# Interface edits in a minibinder against a PIN domain-containing protein

The target was a PIN domain-containing protein.

Target sequence: MIILDTGAVKALAAGHKALNLLAGNMANTPGDQLRIPALCLMRAEADEERLHRRVLAFSSVVVDPLDTMAAASVGSMIRDGYGASDTCHALYCALPRAEFTGMSTLLTGGEGHYPPGVVTVDIDSPGMLGFP

Starting binder sequence: MTEKEKELLELADELEKVIKEKPEKFDKGDIEFAKKLIKYAREDEFFKDGKNTLKNVMYVFLN

Structure prediction before any mutation:
């Protein structure tokens, strides 16, 4: 799975080339979707009016809800000092869970926001060329 | 020029026309985003090859 944090969501909505290319190409790749944690979309929309329109125009984009387990885990991560709510929701989505068995890659403009065990790719790095 | 490339360029022309003639329908961020999509459609080899669904995104924006 590929996950976009708040900064990546905002970059996609601003026309970031590598992200727009990825989102546009993924419509032809069954099984892989761009996942946006709901709290990352919420923060991005709070920062820029109607940003969701540009992001959700890509058919490859799916919003991961803040369900009961995510809410409890994110709350716990905030209490433990892992970061703001959007960062913690992205962390929750990126980590393996019983209902999710694959490795996730977190696309971000700030890899330093996440602990070393999280697979991250800087959106402005050559690592963006490694996606289909 | 392929048919897919021609369609993409026609959508870029139409989108450019709409944002110039009716800018009040779009937020500032929408206009900046649309300008980049138009640029990619016209100038970028990776978007012109017909595998990218950029035209679908532009079509959503026109409607």
């Amino acid at each position: 799975m590929i996950i976009l944090d708040t900064g990546a969501v905002k970059a996609l909505a601003a026309g970031h080339k590598a992200l727009n290319l990825l989102a546009g190409n993924m419509a032809n790749t069954p099984g892989d979707q761009l996942r946006i944690p709901a709290l990352c979309l919420m923060r991005a929309e709070a920062d820029e009016e109607r940003l969701h329109r540009r992001v959700l125009a890509f058919s490859s984009v799916v919003v991961d809800p803040l369900d009961t387990m995510a809410a409890a885990s994110v709350g716990s991560m905030i209490r433990d000092g892992y970061g703001a709510s959007d960062t913690c929701h992205a962390l929750y989505c990126a980590l393996p869970r019983a209902e999710f068995t694959g490795m996730s890659t977190l696309l971000t403009g700030g890899e330093g926001h996440y602990p070393p065990g999280v697979v991250t790719v800087d959106i402005d790095s050559p690592g963006m060329l490694g996606f289909p | 020029m392929t048919e897919k490339e021609k369609e993409l360029l026609e959508l870029a022309d139409e989108l450019e026309k709409v944002i110039k003639e009716k800018p009040e329908k779009f937020d500032k961020g929408d206009i900046e985003f649309a300008k980049k999509l138009i640029k990619y459609a016209r100038e970028d080899e990776f978007f012109k090859d017909g595998k990218n669904t950029l035209k679908n995104v532009m079509y959503v924006f026109l409607n």

Every structure and binding outcome described here was predicted by computation rather than measured.

## Candidate 1: Phe33Asp/Tyr40Asp

The Phe33Asp/Tyr40Asp variant was predicted to be a far weaker binder than the starting design, which remained the template, the best design so far and the basis for further edits. Both positions lay in the binder's second helix. Phe33 had nestled against target Ala13, Gly15, Arg54 and Phe58, while Tyr40 had hydrogen-bonded to the backbone of target Gly15 and leaned on Lys17. With the aspartates, no reliable binding arrangement emerged. Short, charged side chains probably could not cover the surface that the rings had buried.

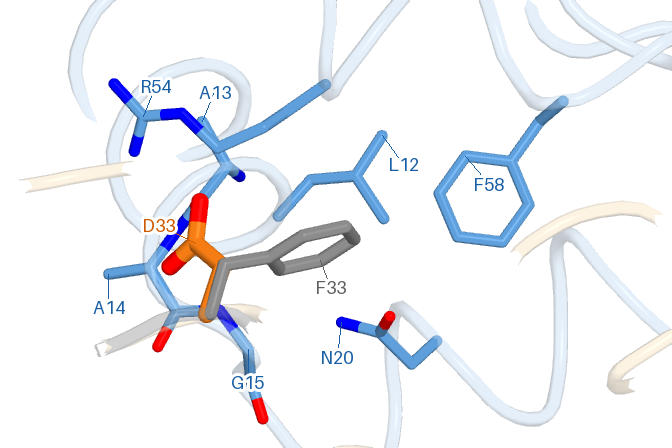
Phe33Asp laid onto the earlier pose near target Ala13, Gly15, Arg54 and Phe58, with the old side chain gray, the new one orange and target residues blue. Throughout, dashed lines are the polar contacts of just the one model drawn; the discussion ignores those that don't recur across predictions.

## Candidate 2: Lys39Glu/Gly50Ser

For Lys39Glu/Gly50Ser, predicted target binding was enhanced, and this candidate became the template. Binder position 39, in the second helix, made no lasting contact as either lysine or glutamate. In the following loop, Ser50 grazed target Gly24 and Asn25, where glycine had made no steady contact. Elsewhere, binder Lys36 lost its hydrogen bond to the backbone of target Ala14, and binder Asn52 came away from target Gly24. These contacts did not readily explain the gain, although serine may have made the loop less flexible.

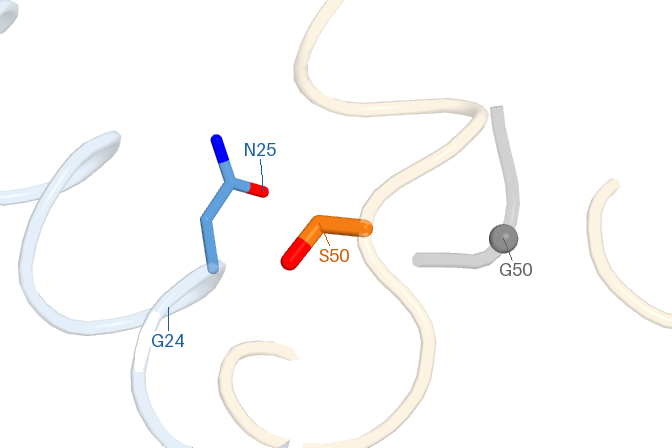
Gly50Ser beside target Gly24 and Asn25, with the old binder laid onto the new pose.

## Candidate 3: Phe33Arg/Asp44Trp

The prediction for Phe33Arg/Asp44Trp was greatly reduced binding, and the template was kept. Binder Phe33 had filled the patch between target Ala13 and Phe58, and the binder's loop residue Asp44 had formed a salt bridge with target Lys17. The variant could not be placed on the target with confidence. A new positive charge near target Arg54 and the loss of the salt bridge were both plausible causes.

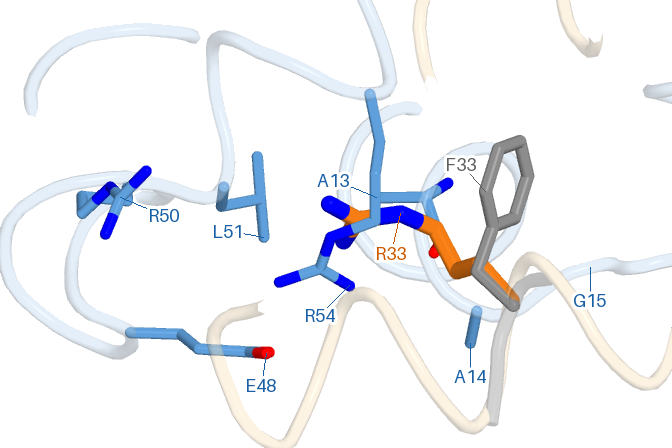
Phe33Arg laid onto the earlier pose near target Ala13, Gly15, Arg50 and Arg54.

## Candidate 4: Tyr40Glu

With Tyr40Glu, the modelled complex seemed far more loosely bound, so the edit was dropped. No dependable pose remained in which to examine the glutamate. As a lone edit, this showed the importance of binder Tyr40 directly. Glutamate might have paired with target Lys17, but it offered neither a ring to lie against that lysine nor a hydroxyl to donate a hydrogen bond to the target Gly15 backbone. Complementary charge was apparently a poor substitute.

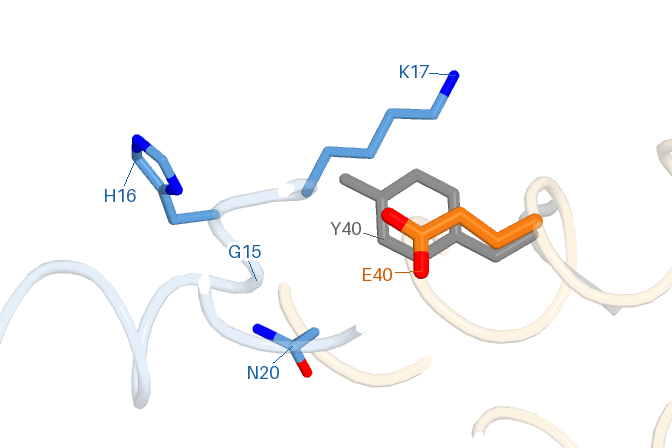
Tyr40Glu laid onto the earlier pose beside target Gly15, His16, Lys17 and Asn20.

## Candidate 5: Phe33His

The Phe33His variant was computed to be a weaker binder than the template and was set aside. Binder His33 still met target Ala13, Gly15 and Arg54, reached Ala14, and hydrogen-bonded to Asn20 and the Ala13 backbone, but it no longer touched Phe58. Binder Val60 also shifted from target Ala57 to Arg53. The new hydrogen bonds seemingly did not repay the lost nonpolar packing, perhaps because polar groups must give up bonds to water on entering an interface.

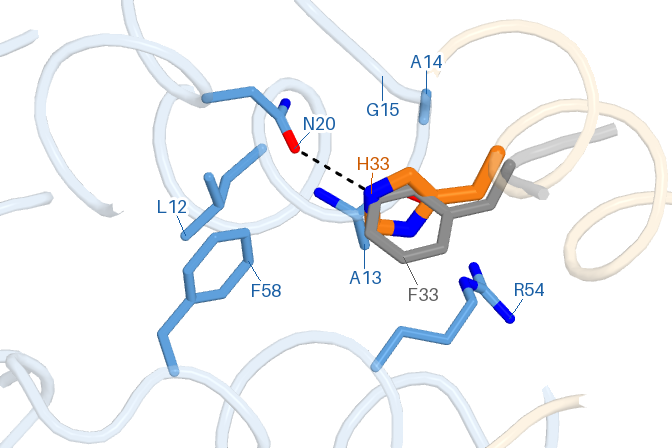
Phe33His among target Ala13, Ala14, Gly15, Asn20, Arg54 and Phe58.

## Candidate 6: Lys36His/Ser50Gly

For Lys36His/Ser50Gly, predicted binding was diminished, and the template stood. In the binder's second helix, His36 rested on target Gly15 as lysine had. Glycine at binder position 50 gave up the light touch on target Gly24 and Asn25. Packing also disappeared between binder Phe47 and target Lys17, and between binder Thr53 and target Gly24. A slacker loop would fit these losses, but the pair of edits left the cause open.

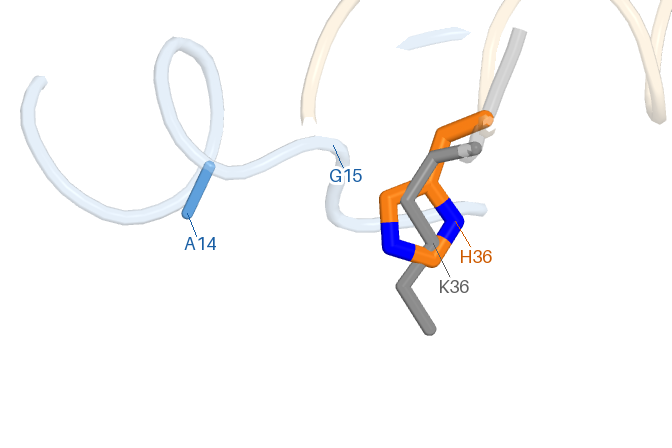
Lys36His next to target Ala14 and Gly15.

## Candidate 7: Ser50His

The prediction for Ser50His was essentially no change in binding, so serine stayed. Binder His50 lay against target Leu21 and Gly24 and hydrogen-bonded to Asn25. Contacts along the binder's third helix were redistributed: Asn56 engaged target Ala57 and Val60 reached target Arg53, while Thr53 let go of target Gly24 and Val57 of target Ala57. The gains and losses may simply have cancelled.

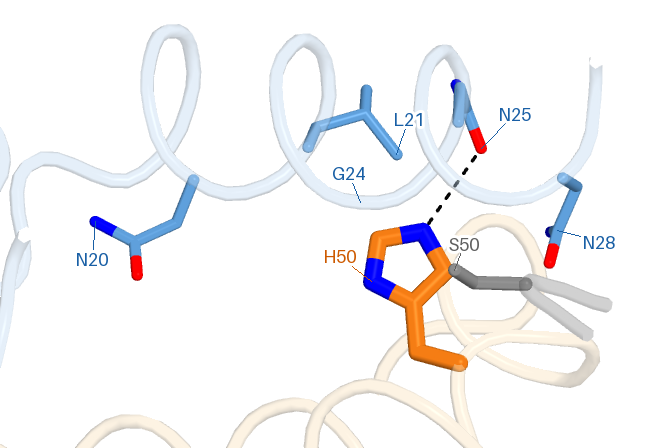
Ser50His with target Leu21, Gly24, Asn25 and Asn28.

## Candidate 8: Asp49Ser/Phe61Leu

With Asp49Ser/Phe61Leu, the modelled complex seemed about as tightly bound, and the template was unchanged. In the binder's loop, Asp49 had lacked a steady partner, whereas Ser49 hydrogen-bonded to target Asn25 and, through its own backbone, to Asn28. In the third helix, Phe61 had pressed against target Arg54, which the smaller leucine only brushed. The backbone of binder Val60 gained a hydrogen bond to target Arg53. Added hydrogen bonds again brought no net advantage.

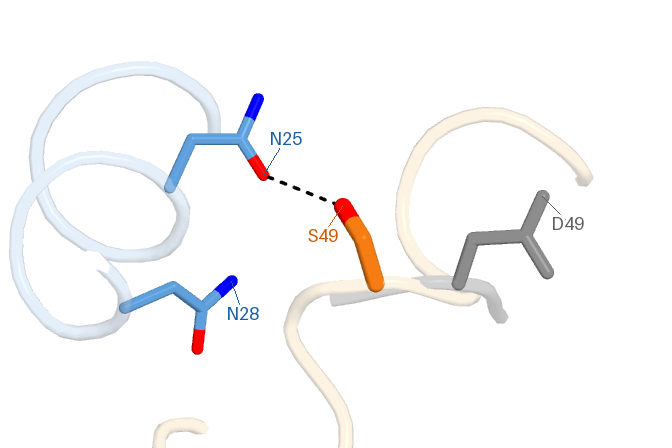
Asp49Ser beside target Asn25 and Asn28.

## Candidate 9: Asp27Tyr

The Asp27Tyr variant was predicted to be a far weaker binder than the template and was discarded. Binder Asp27, in the loop before the second helix, had formed a salt bridge with target Arg50. With tyrosine there, the binder found no convincing position on the target. Either the missing charge or the bulk of the ring could have been responsible.

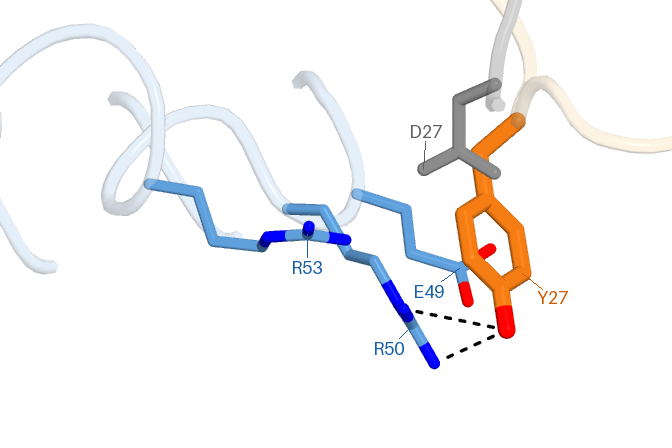
Asp27Tyr laid onto the earlier pose near target Glu49, Arg50 and Arg53.

## Candidate 10: Asp27Asn/Val57Ile

For Asp27Asn/Val57Ile, predicted binding was roughly preserved, and neither edit was carried forward. Binder Asn27 exchanged the salt bridge for packing against target Arg50 and a hydrogen bond to the Glu49 backbone. In the third helix, Ile57 covered target Ala57 and Phe58 as valine had. Binder Phe46 lost touch with target Leu21, and binder Val60 with target Ala57. The charge at position 27 thus looked dispensable here, suggesting that tyrosine had suffered from its size or shape.

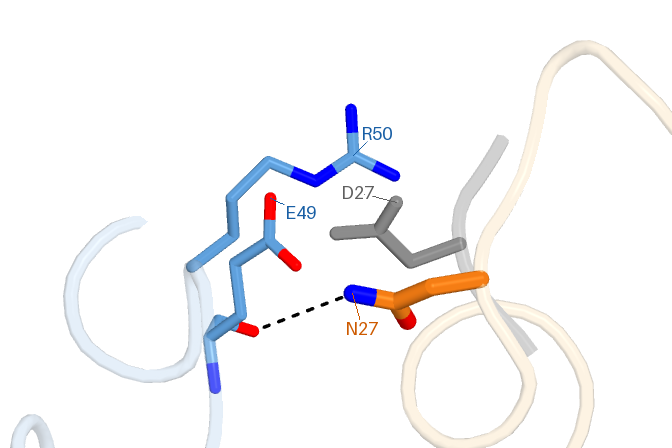
Asp27Asn next to target Glu49 and Arg50.

## Candidate 11: Phe47Arg/Val57Met

The prediction for Phe47Arg/Val57Met was reduced binding, leaving the template in place. The binder's loop residue Phe47 had spread across target Lys17, Asn20 and Leu21, but arginine held no steady contact. Binder Met57 kept the packing against target Ala57 and Phe58. Binder Phe46 picked up target Asn20, while binder Val60 left target Ala57. Loss of the ring seemed the likelier cause, though neither edit was tested alone.

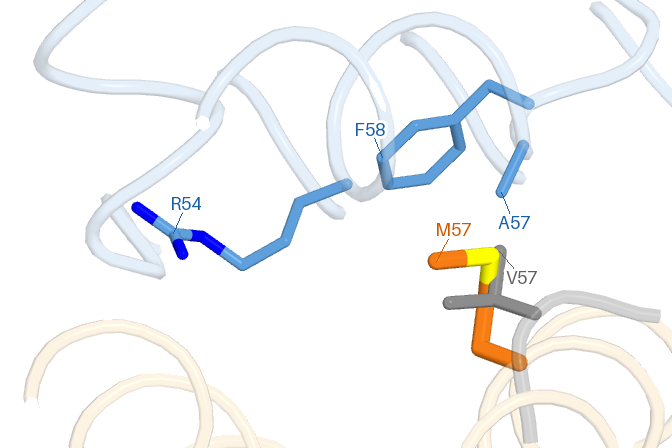
Val57Met near target Arg54, Ala57 and Phe58.

## Candidate 12: Lys36Thr/Thr53Tyr

With Lys36Thr/Thr53Tyr, the computed complex seemed far more loosely bound, and both edits were dropped. Binder Lys36 had rested on target Gly15. Thr53, in the third helix, had sat against target Gly24 and Ala27 and hydrogen-bonded to the Gly24 backbone. The variant's placement was too uncertain to interpret. Tyrosine may have been too large for this close approach between helices, or threonine too short to replace the lysine.

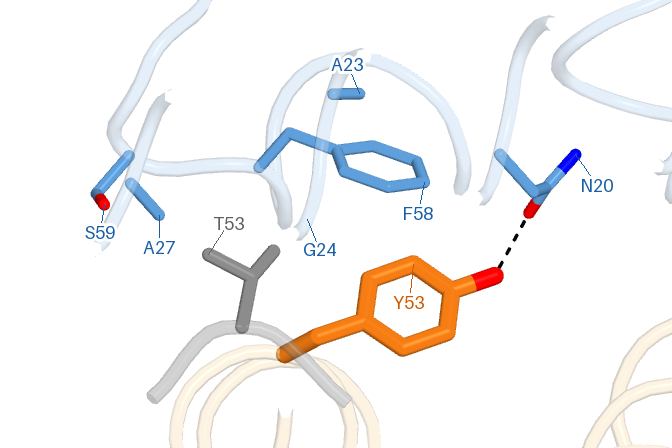
Thr53Tyr among target Ala23, Gly24, Ala27 and Phe58.

## Candidate 13: Lys36Met/Tyr40Glu

The Lys36Met/Tyr40Glu variant was expected to be a far weaker binder than the template, which was retained. Both original binder residues had contacted target Gly15, with Tyr40 also lying along Lys17, and no trustworthy pose survived their replacement. Tyr40Glu had already produced this result alone, so the candidate showed only that methionine at position 36 did not rescue it.

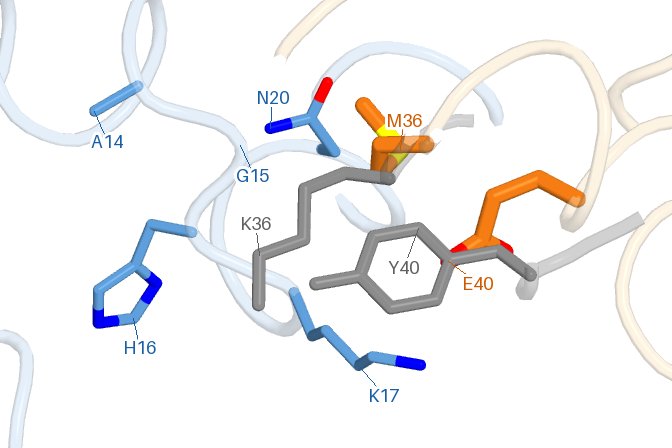
Lys36Met/Tyr40Glu with target Ala14, Gly15, His16 and Lys17.

## Candidate 14: Thr53Ala/Phe61Leu

For Thr53Ala/Phe61Leu, predicted binding was enhanced, and this candidate became the template. Both edits trimmed the binder's third helix. Ala53 still touched target Gly24 but gave up the hydrogen bond to its backbone and the contact with Ala27. Leu61 merely skimmed target Arg54, where phenylalanine had packed. The contacts alone did not explain the gain. Alanine favors helices and might have eased the fit, and Phe61Leu had brought no gain alongside Asp49Ser, but no candidate isolated either edit.

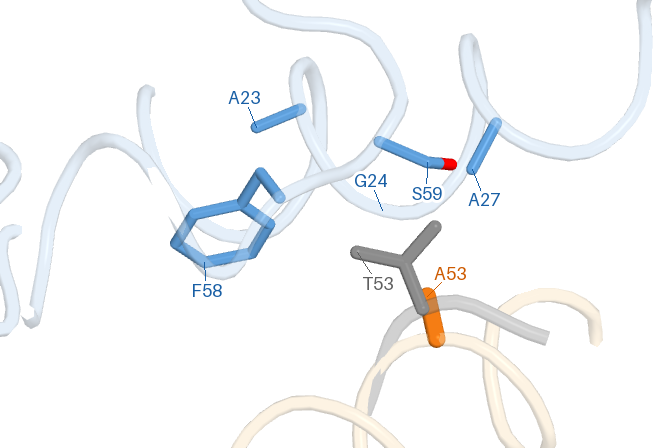
Thr53Ala near target Ala23, Gly24, Ala27 and Phe58.

## Candidate 15: Tyr40Asp/Asn63Tyr

The prediction for Tyr40Asp/Asn63Tyr was sharply reduced binding, so the template was kept. Binder Asp40 still touched target Lys17 but lacked the hydrogen bonds that Tyr40 had made in this template to the backbones of target Gly15 and Lys17. At the binder's C-terminus, Asn63 had grazed target Arg53, whereas tyrosine found no stable partner. Binder Ser50 also lost its bond to the target Asn25 backbone. The result matched every earlier candidate with an acid at position 40.

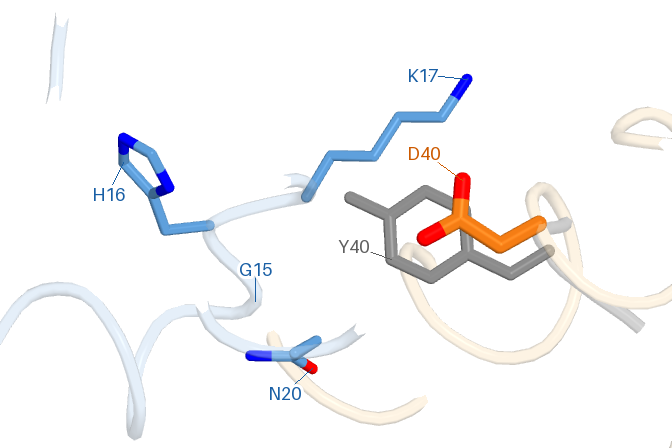
Tyr40Asp beside target Gly15, His16, Lys17 and Asn20.

## Candidate 16: Lys36Glu/Leu61Ala

With Lys36Glu/Leu61Ala, the modelled complex seemed much more loosely bound, and the candidate was set aside. Binder Lys36 had lain against target Gly15, while binder Leu61 had only just reached target Arg54. The variant had no well-defined pose. Reversing the charge at position 36 or removing bulk that supported the binder's fold could each have mattered, but these modest contacts did not settle the question.

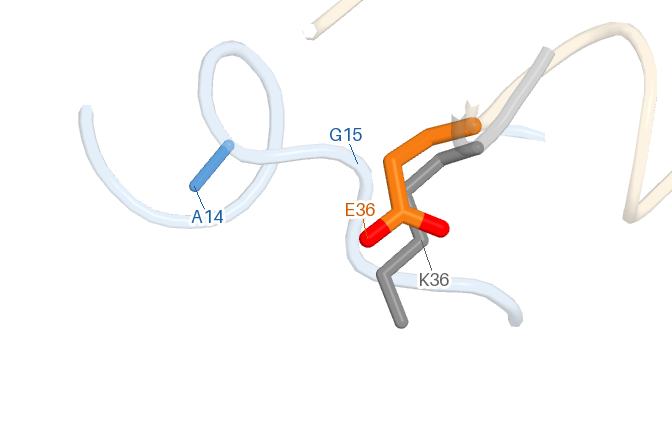
Lys36Glu next to target Ala14 and Gly15.

## Candidate 17: Ser50Gly

The Ser50Gly variant was predicted to be a weaker binder than the template, so serine was retained. By this stage, binder Ser50 sat against target Gly24 and hydrogen-bonded to both the backbone and side chain of Asn25. Glycine bonded to Asn25 only through its own backbone. The salt bridge to target Lys17 also passed from binder Asp44 to Glu43. This lone reversal supported a contribution from serine, probably through anchoring or stiffening the loop.

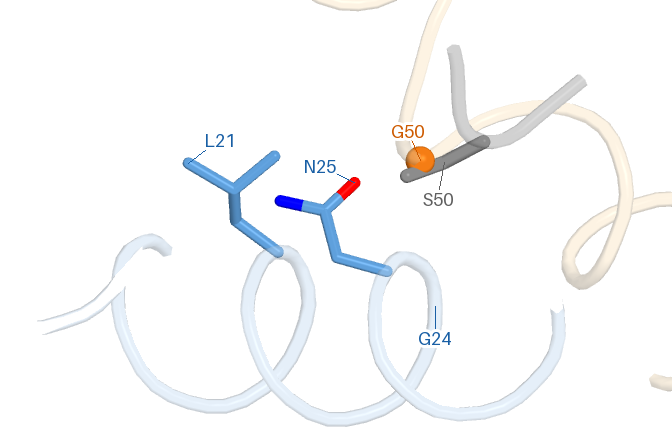
Ser50Gly with target Leu21, Gly24 and Asn25.

## Candidate 18: Phe33Tyr/Phe47Val

For Phe33Tyr/Phe47Val, computed binding was greatly diminished, and the template stood. Like histidine before it, binder Tyr33 kept target Ala13, Gly15 and Arg54 and hydrogen-bonded to Asn20, but lost Phe58. Binder Val47 held none of the ring's contacts with target Lys17, Asn20 and Leu21. Target Lys17 lost its backbone bond to binder Tyr40 and again switched from Asp44 to Glu43. New packing of binder Val60 and Leu61 against target Arg53 and Arg54 evidently could not offset the disturbance of both aromatic sites.

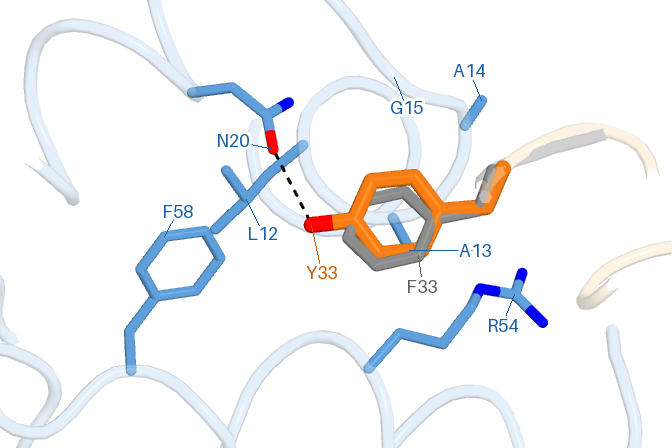
Phe33Tyr among target Ala13, Gly15, Asn20, Arg54 and Phe58.

## Candidate 19: Glu43Tyr

The prediction for Glu43Tyr was enhanced binding, and this candidate became the template. Binder position 43, in the second helix, had no persistent target contact before or after the edit. The only contact change was the loss of binder Tyr40's hydrogen bond to the target Lys17 backbone, which did not explain the gain. An indirect effect on the binder's conformation or charge was possible.

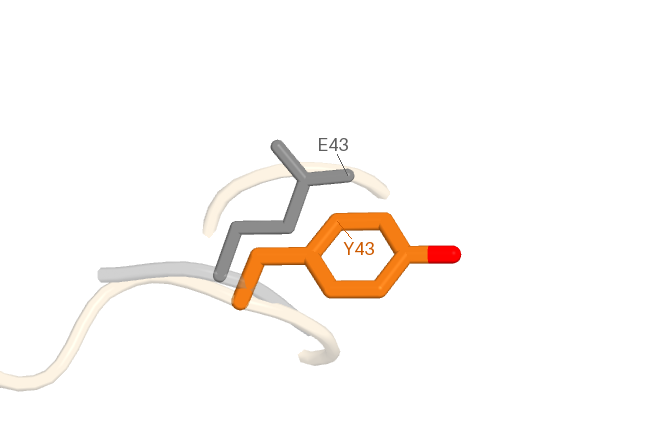
Glu43Tyr, with no target residue close enough to be drawn.

## The resulting design and the target's preferences

The best design overall was candidate 19, which carried Lys39Glu/Glu43Tyr/Gly50Ser/Thr53Ala/Phe61Leu. Its predicted binding was far better than that of the starting design, and its interface was modelled with confidence.

Final binder sequence: MTEKEKELLELADELEKVIKEKPEKFDKGDIEFAKKLIEYARYDEFFKDSKNALKNVMYVLLN

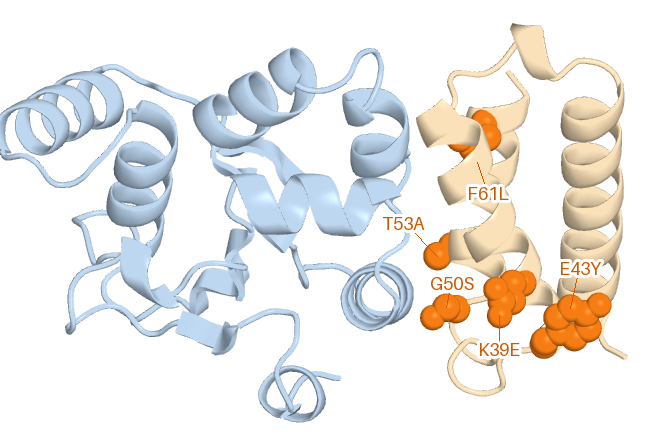
The whole final complex, with the target pale blue, the binder pale orange and the side chains that differ from the start shown as orange spheres.

The predictions favored an interface built on the binder's original aromatic residues: Phe33 against target Ala13, Gly15, Arg54 and Phe58, Tyr40 along target Lys17 and bonded to the Gly15 backbone, and Phe47 across target Lys17, Asn20 and Leu21. Single edits supported the first two, whereas Phe47 was changed only in pairs. Around them, binder Asp27, Asp30 and Asp44 paired with target Arg50, Arg54 and Lys17, respectively, although asparagine was tolerated at position 27.

Facing target Gly24 and Asn25, the predictions preferred a hydrogen-bonding side chain, serine or histidine, at binder position 50, and a small alanine at 53 in combination with leucine at 61. Valine or isoleucine at binder position 57 suited target Ala57 and Phe58, and binder Tyr43 was favored without any steady contact.

The predictions disfavored acids at binder position 40, more polar replacements for Phe33, a bulky ring at 27 and glycine at 50. Candidates that replaced Lys36 or Phe47, or put tyrosine at 53, also fared worse, though always alongside another edit. Overall, they favored preserving the aromatic packing over trading it for extra hydrogen bonds.